# Fitting a minibinder to ribosomal protein eL27

The surface we are looking at belongs to large ribosomal subunit protein eL27, and it takes in a group of strands, their neighbouring loops and a helix near the end of the chain. An 86-residue minibinder covered it with a long opening loop and two helices. Every structure and binding outcome here was computed, not measured.

The target sequence: MGKFMKPGKVVMVLAGRYAGRKAVIVKNIDDGTADRPYSHALVAGIDRYPRKVTTTMGKKKIAKRSKIKAFVKVFNYNHLMPTRYSVDIPLDKTVVNKDVFRDPALKRKARREAKVKFEERRAKTSGSSRNSDSNFSFTNKRLKMDKKRLVLSFFLGKAHNC

The starting binder: SDEDDEYAKLYFEPEEMSPEDKKEYAKPANKLAARIIRHIRRFIRKAKRAKARGKKGPPEKDTRRFLKRLEIYVNTYIEMMEDLAQ

Folding the sequences together gives this model.
């Protein structure tokens, strides 16, 4: 697990208020600290994802719907799962660090730094994704639901059979 | 979910994994599988206790929390297995 927990790695949060959210490792602390004697990491993540936008919307509406709500938090590695994704986001480490949790004003500044950087990255990559057609997306959704049912059935069987 | 996949494609870059990386990636995937099984077993025990006390099952709030967390775990596990298959 520590091999993957490096700055820029995208992780899934598994527990707490932000369970199910994706986040980026800002700083990994594989060996723990005196006050947290376990592997943990500072992450910056997205609490509220941006809303859909269309080419018919004006600039003001697009900007409003593109806003996100960010969070910063320290997690035990047991509450994080690595993904295949990474990002090179230039977060200012003097603003986003572990010391911000001592002061609500510093924490608000850290959240804003993360929010700004995520919003800037979305703007740069908007419309640059690989081609996806609606037939491919529909097919993938149906296949994903069937796979989910199979995997869930497998785990339910395992849990019952002890 | 589908929405999370679209978000990842727009904001984040997928990484190619070597066979050695896949070996190391399988370890957290196996831990998640074990966590899923424990999560289900804990809920089953809670349901059995409630039934023994004359109730239909656990409180609805606990059931919703269980199902939400289970969905998160299973979706994450499926994504990890898809990553290993590449």
């Amino acid at each position: 697990m520590g091999k993957f927990m490096k700055p820029g790695k995208v992780v899934m949060v598994l527990a707490g208020r932000y369970a199910g959210r994706k986040a980026v490792i800002v700083k990994n602390i594989d060996d723990g600290t005196a006050d947290r004697p376990y592997s943990h990491a500072l992450v910056a993540g997205i609490d509220r994802y941006p809303r859909k936008v269309t080419t018919t919307m004006g600039k003001k509406k697009i900007a409003k719907r593109s806003k996100i709500k960010a969070f910063v938090k320290v997690f035990n590695y047991n509450h994080l799962m690595p993904t295949r994704y990474s990002v090179d986001i230039p977060l200012d480490k003097t603003v986003v660090n572990k010391d911000v949790f001592r002061d609500p004003a510093l924490k608000r500044k850290a959240r804003r730094e993360a929010k700004v950087k995520f919003e800037e990255r979305r703007a740069k990559t908007s419309g640059s994704s690989r081609n996806s057609d609606s037939n491919f997306s529909f097919t993938n959704k149906r296949l994903k639901m069937d796979k989910k049912r199979l995997v869930l059935s497998f785990f339910l069987g395992k849990a019952h059979n002890c | 979910s589908d929405e999370d996949d679209e978000y990842a494609k727009l904001y984040f870059e997928p990484e190619e994994m070597s066979p050695e990386d896949k070996k190391e990636y399988a370890k957290p995937a196996n831990k998640l599988a074990a966590r899923i099984i424990r999560h289900i077993r804990r809920f089953i025990r809670k349901a059995k206790r409630a039934k023994a006390r004359g109730k239909k099952g656990p409180p609805e709030k606990d059931t919703r929390r269980f199902l939400k967390r289970l969905e998160i775990y299973v979706n994450t596990y499926i994504e990890m297995m898809e990553d290993l298959a590449q």

In each round, a script made one or more swaps in the baseline, the best binder so far. Only swaps that improved on it were carried forward.

## The first helix and the opening loop

We began with p.Ile40Asn, and its predicted effect on binding was strongly negative. In the first helix, isoleucine had rested against target Phe155, Leu156 and Ala159. Asparagine kept Ala159 and hydrogen-bonded to the Phe155 backbone, but the pose shifted. A polar amide was probably a poor match for this greasy patch.

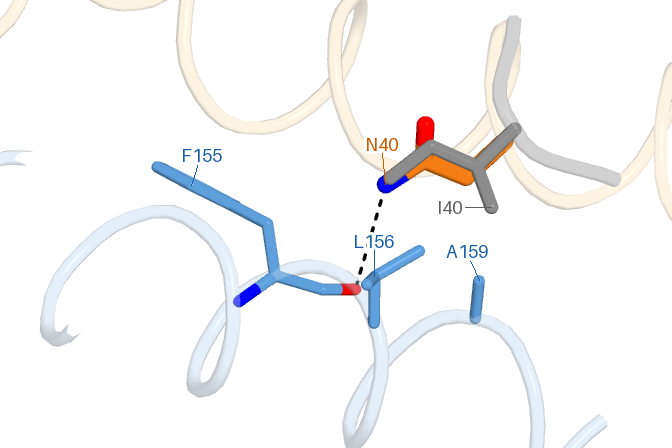
Here p.Ile40Asn appears beside target Phe155, Leu156 and Ala159, with the old side chain gray, the new one orange and target residues blue. Only one of the repeated predictions is pictured each time, with dashes for its possible hydrogen bonds; the discussion ignores those that don't recur across predictions.

With p.Leu10Lys in place, the target was predicted to be engaged worse than by the baseline. This loop position kept its backbone hydrogen bond to target Thr125, but now put a positive charge near target Arg122, which suggested repulsion.

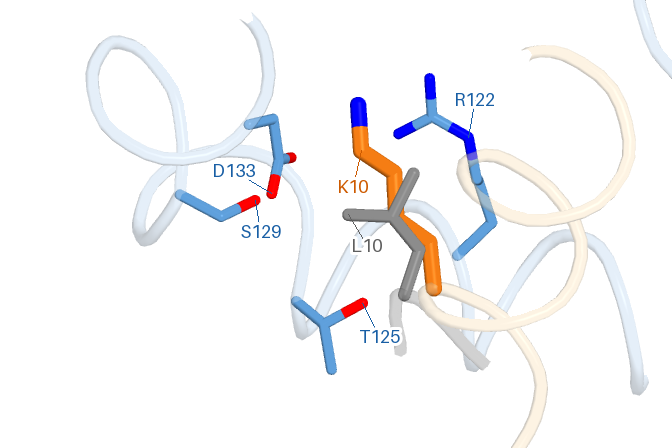
The p.Leu10Lys swap with target Arg122 and Thr125.

The loop swap p.Ala8Met was likely neutral for binding, the modelling indicated. Alanine had no steady partner, while methionine reached target Lys22 and Tyr85. Extra contact alone evidently wasn't enough.

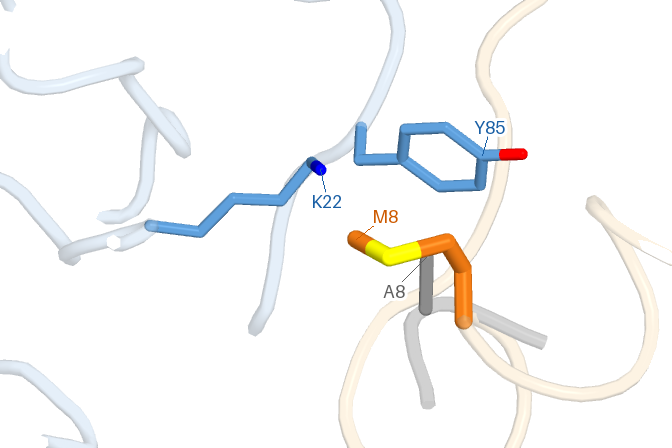
The p.Ala8Met swap with target Lys22 and Tyr85.

For p.Glu15Asp/p.Asp21Glu/p.Arg41Lys/p.Arg69Gln, the computed effect on binding was negative. Binder Asp15 preserved the polar links to target Lys9, Arg84 and Ser86, and Gln69 gained a hydrogen bond to the backbone of target Leu14. But position 21 lost its salt bridge to target Lys3, and position 41 its hydrogen bonds to the target backbone at Lys158 and Ala159. Either loss may have mattered.

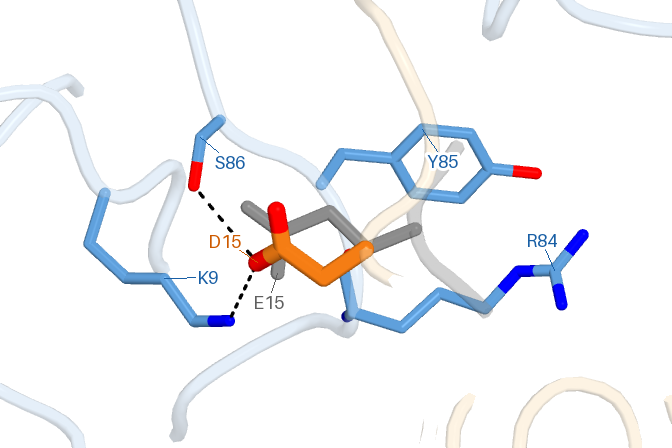
The p.Glu15Asp swap with target Lys9, Arg84, Tyr85 and Ser86.

## The second helix and its neighbours

With p.Glu79Gln in place, the modelled target was engaged better, and this became the baseline. Glutamate had only grazed target Lys22 and Lys144, whereas glutamine settled against target Phe138. A neutral amide may suit an aromatic neighbour better than a charge without a firm partner does.

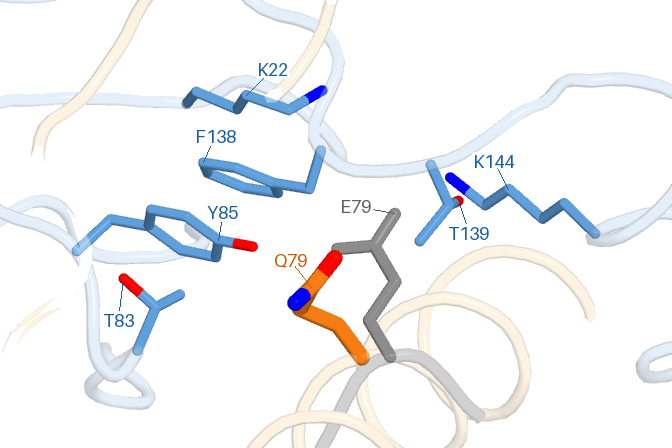
The p.Glu79Gln swap with target Lys22, Phe138 and Lys144.

The combination p.Glu15Tyr/p.Arg35Tyr/p.Ile40Leu/p.Asp83Leu was predicted to be highly detrimental to binding. The old residues had supplied salt bridges to target Lys9 and Arg84, a hydrogen bond to the backbone of target Asn78, and packing around target Phe155. The variant could not be placed reliably, so we couldn't read its contacts or blame one swap.

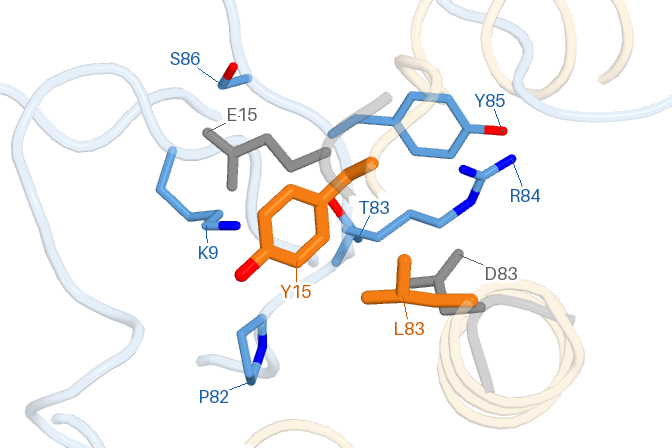
The p.Glu15Tyr/p.Asp83Leu swaps, laid onto the earlier pose, with target Lys9, Arg84 and Ser86.

The expected effect of p.Tyr77Leu on binding was negative. Tyrosine had lain against target Val151 and Phe155; leucine met Phe154 and Phe155 instead. The pose moved, and binder Ala33 and Ile40 both lost target Phe155. Perhaps the larger ring had helped keep both helices seated.

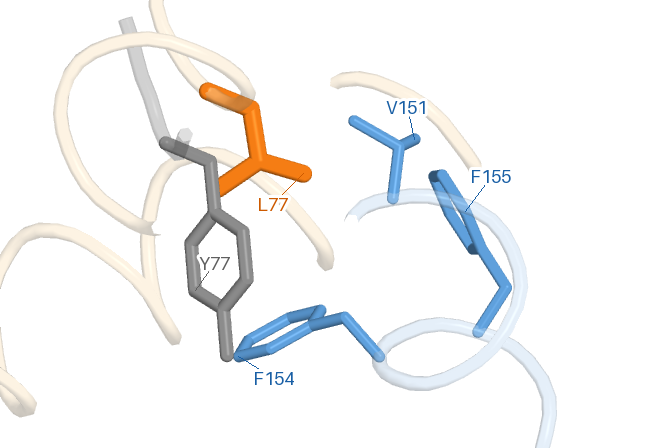
The p.Tyr77Leu swap with target Val151, Phe154 and Phe155.

## The loop's edge and the helical faces

With p.Tyr7Lys in place, predicted engagement was about as good as the baseline's. The loop tyrosine had touched target Asn131, and lysine found no lasting partner, so that contact seemed dispensable.

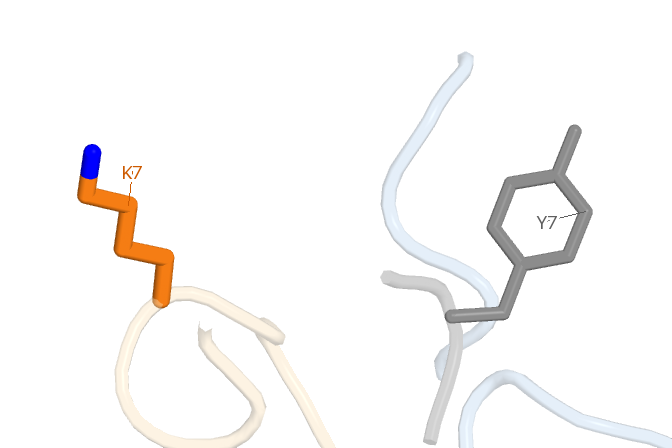
The p.Tyr7Lys swap, with the old binder laid onto the new pose and no target residue near enough to draw.

In the second helix, p.Val74Ile was computed to be neutral for binding. Isoleucine kept target Val151 and added Phe155 as the pose shifted. There was apparently room for another carbon, but no reward.

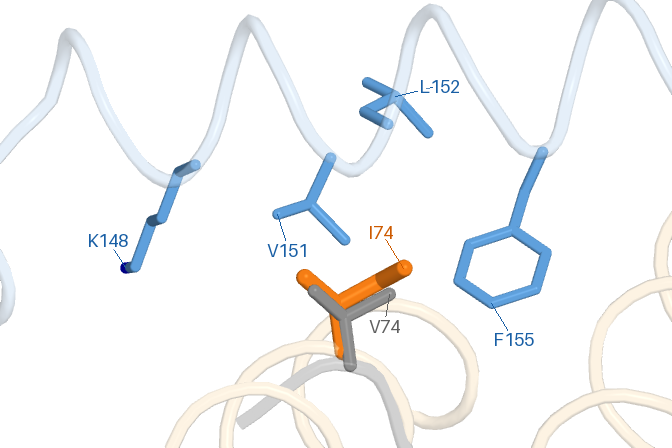
The p.Val74Ile swap with target Val151, Leu152 and Phe155.

The predicted effect of p.Ile40Leu on binding was neutral. Leucine covered target Phe155, Leu156 and Ala159, just as isoleucine had. Compare asparagine, and hydrophobic character seemed to matter more than branching. This swap alone was also unlikely to explain the earlier combination that contained it.

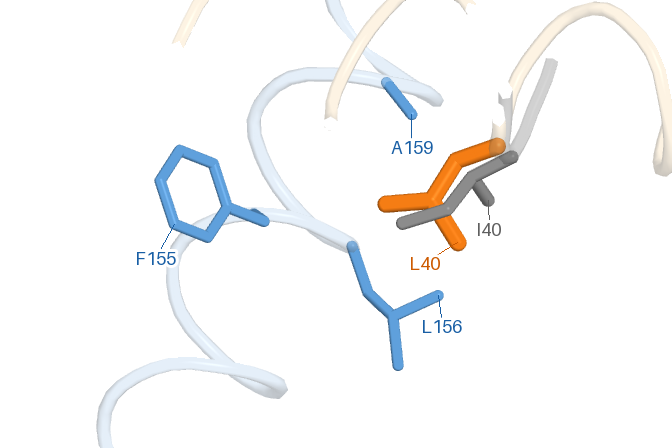
The p.Ile40Leu swap with target Phe155, Leu156 and Ala159.

With p.Pro28Leu/p.Ile44Met/p.Ile72Val/p.Ala85Glu in place, the target was predicted to be engaged better, and all four entered the baseline. Where proline had touched only target Met1, leucine also reached Phe4 and Pro82. Binder Met44 added target Ala159 to His160. Binder Val72 kept target Leu14, Ala19 and Gly20, and position 85 still had no steady partner. Broader nonpolar packing was a plausible reason, but the pose shifted too, and no swap was tested alone.

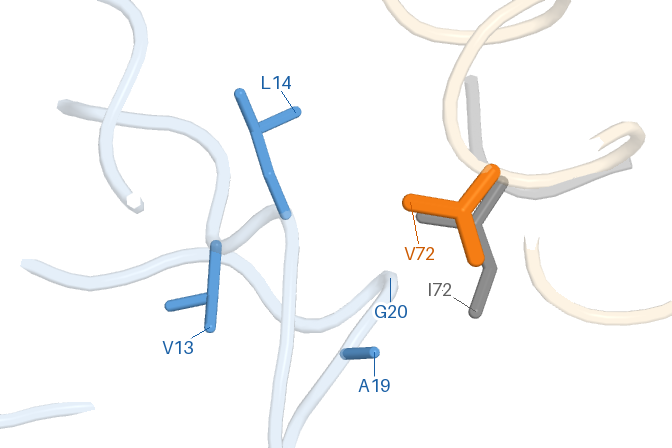
The p.Ile72Val swap with target Leu14, Ala19 and Gly20.

## The opening loop and its surroundings

Relative to this baseline, p.Tyr11Asp was expected to be neutral for binding. Aspartate retained both the backbone hydrogen bond to target Arg121 and the contact with target Thr125. A bond made by the main chain can survive a very different side chain, which may explain the tolerance.

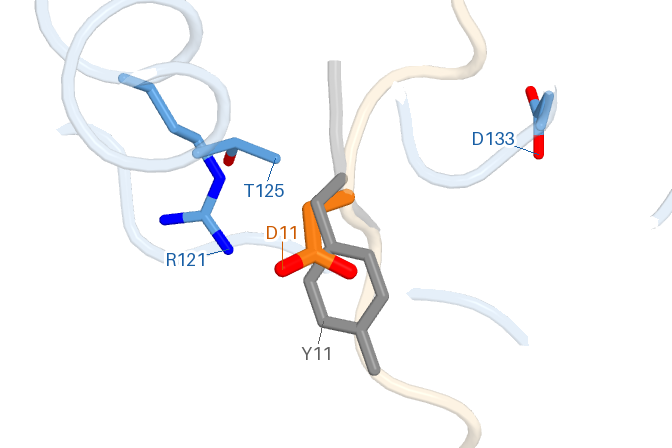
The p.Tyr11Asp swap with target Arg121, Thr125 and Asp133.

The modelled effect of p.Asp5Asn on binding was neutral. Aspartate had leaned on target Thr54, while asparagine held no steady contact. Neither that touch nor the charge appeared important.

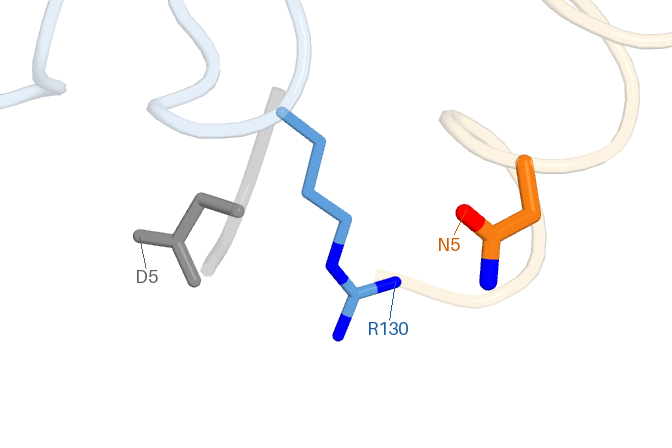
The p.Asp5Asn swap with target Arg130, the old binder laid onto the new pose.

With p.Glu3Asp/p.Lys9Gly/p.Tyr25Met/p.Gln86Asn in place, computed engagement roughly matched the baseline's. Binder Gly9 gained a backbone hydrogen bond to target Thr125. Binder Met25 stayed against target Phe4 and Pro82 but, lacking a hydroxyl, lost the hydrogen bond to the latter's backbone. Binder Asn86 nearly let go of target Arg84, and position 3 remained unengaged. Gains and losses may have cancelled, or each been small.

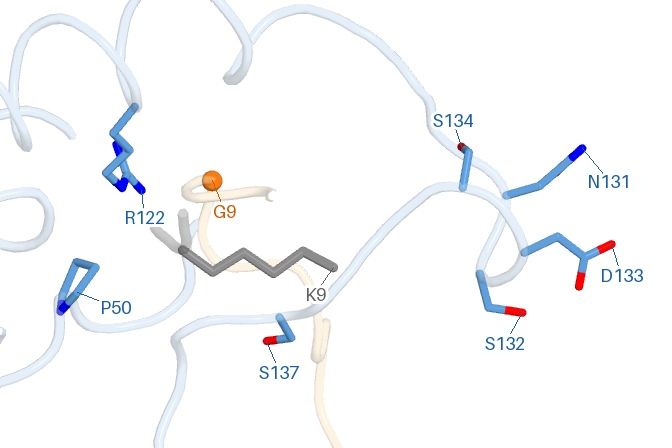
The p.Lys9Gly swap with target Pro50, Arg122 and Ser137.

The set p.Leu10Tyr/p.Glu15Asn/p.Ala33Met/p.Thr76Met was predicted to be detrimental to binding. Position 10 traded target Phe118 and Arg122 for Thr125, and position 15 exchanged its salt bridge with target Lys9 for a hydrogen bond. Binder Met33 stayed on target Phe155, while Met76 left target Leu14 and picked up Thr83. With the pose moving as well, the cause remained open.

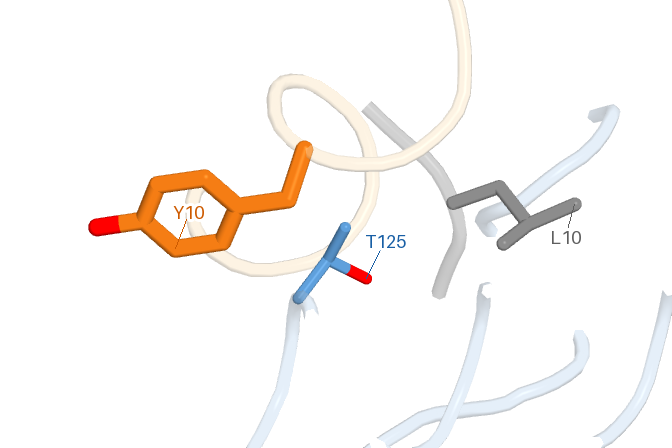
The p.Leu10Tyr swap with target Thr125, the old binder laid onto the new pose.

For p.Tyr7Phe/p.Ala8Ile/p.Lys9Glu/p.Tyr11Phe, the expected effect on binding was neutral. Position 7 lost target Arg130 and Asn131, and positions 8 and 9 had no firm partners before or after. Binder Phe11 lost target Thr125 but kept its backbone bond to Arg121. Again, these side chains seemed to contribute little.

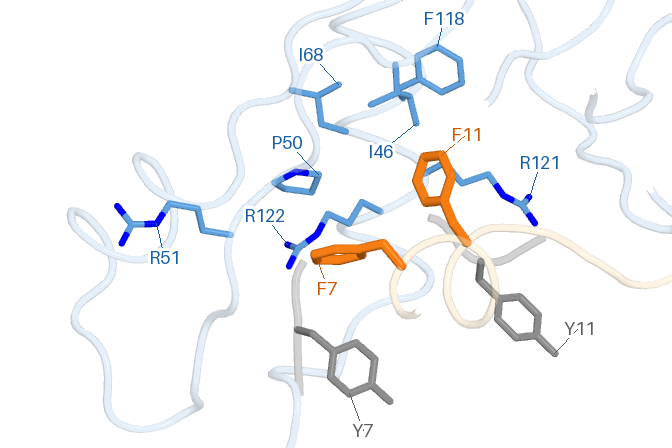
The p.Tyr7Phe/p.Tyr11Phe swaps with target Pro50, Arg51, Phe118 and Arg121.

With p.Lys9Met/p.Glu15Gln/p.Asp21Leu/p.Arg41Met in place, the target was predicted to be engaged about as well as by the baseline. The salt bridges to target Lys9 and Lys3 went, as did position 41's hydrogen bonds, although binder Gln15 still bonded to target Arg84 and Ser86. Binder Met9 now met target Ser137, and Leu21 met target Phe4. That packing may have offset the polar losses.

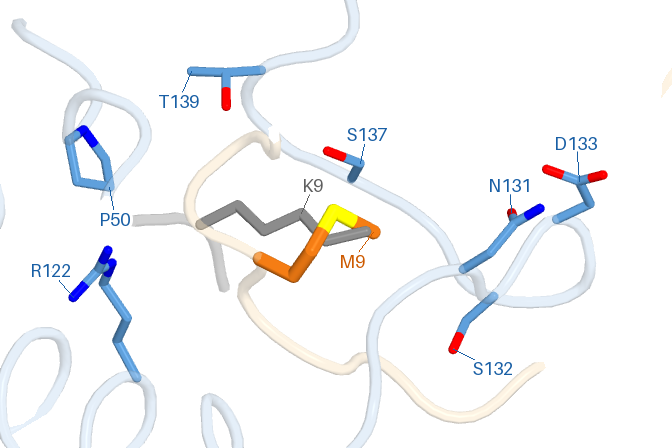
The p.Lys9Met swap with target Pro50, Arg122 and Ser137.

## The whole interface

The best design carried p.Pro28Leu/p.Ile44Met/p.Ile72Val/p.Glu79Gln/p.Ala85Glu. It was predicted to be far better than the start, with a confidently modelled interface.

Its sequence: SDEDDEYAKLYFEPEEMSPEDKKEYAKLANKLAARIIRHIRRFMRKAKRAKARGKKGPPEKDTRRFLKRLEVYVNTYIQMMEDLEQ

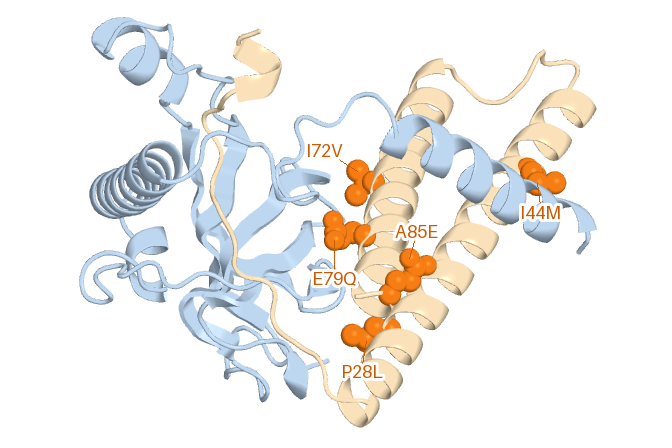
The final complex, with the target pale blue, the binder pale orange and side chains that differ from the start as orange spheres.

So what does this target want? The predictions favored a nonpolar face around target Phe155, with isoleucine or leucine at binder position 40 and tyrosine at 77. They preferred glutamine to glutamate at 79, and favored binder Leu28, Met44, Val72 and Glu85 as a group.

In the modelled loop, binder Glu13 and Glu15 paired backbone to backbone with target Ser86 and Arg84, beside the aromatic binder Phe12, which was never varied. Glutamate remained a sensible choice at 15, though glutamine was tolerated in company. Positions 5, 7, 8, 9 and 11 were permissive.

The predictions argued against asparagine at binder position 40, leucine at 77, and a positive charge at 10, next to target Arg122.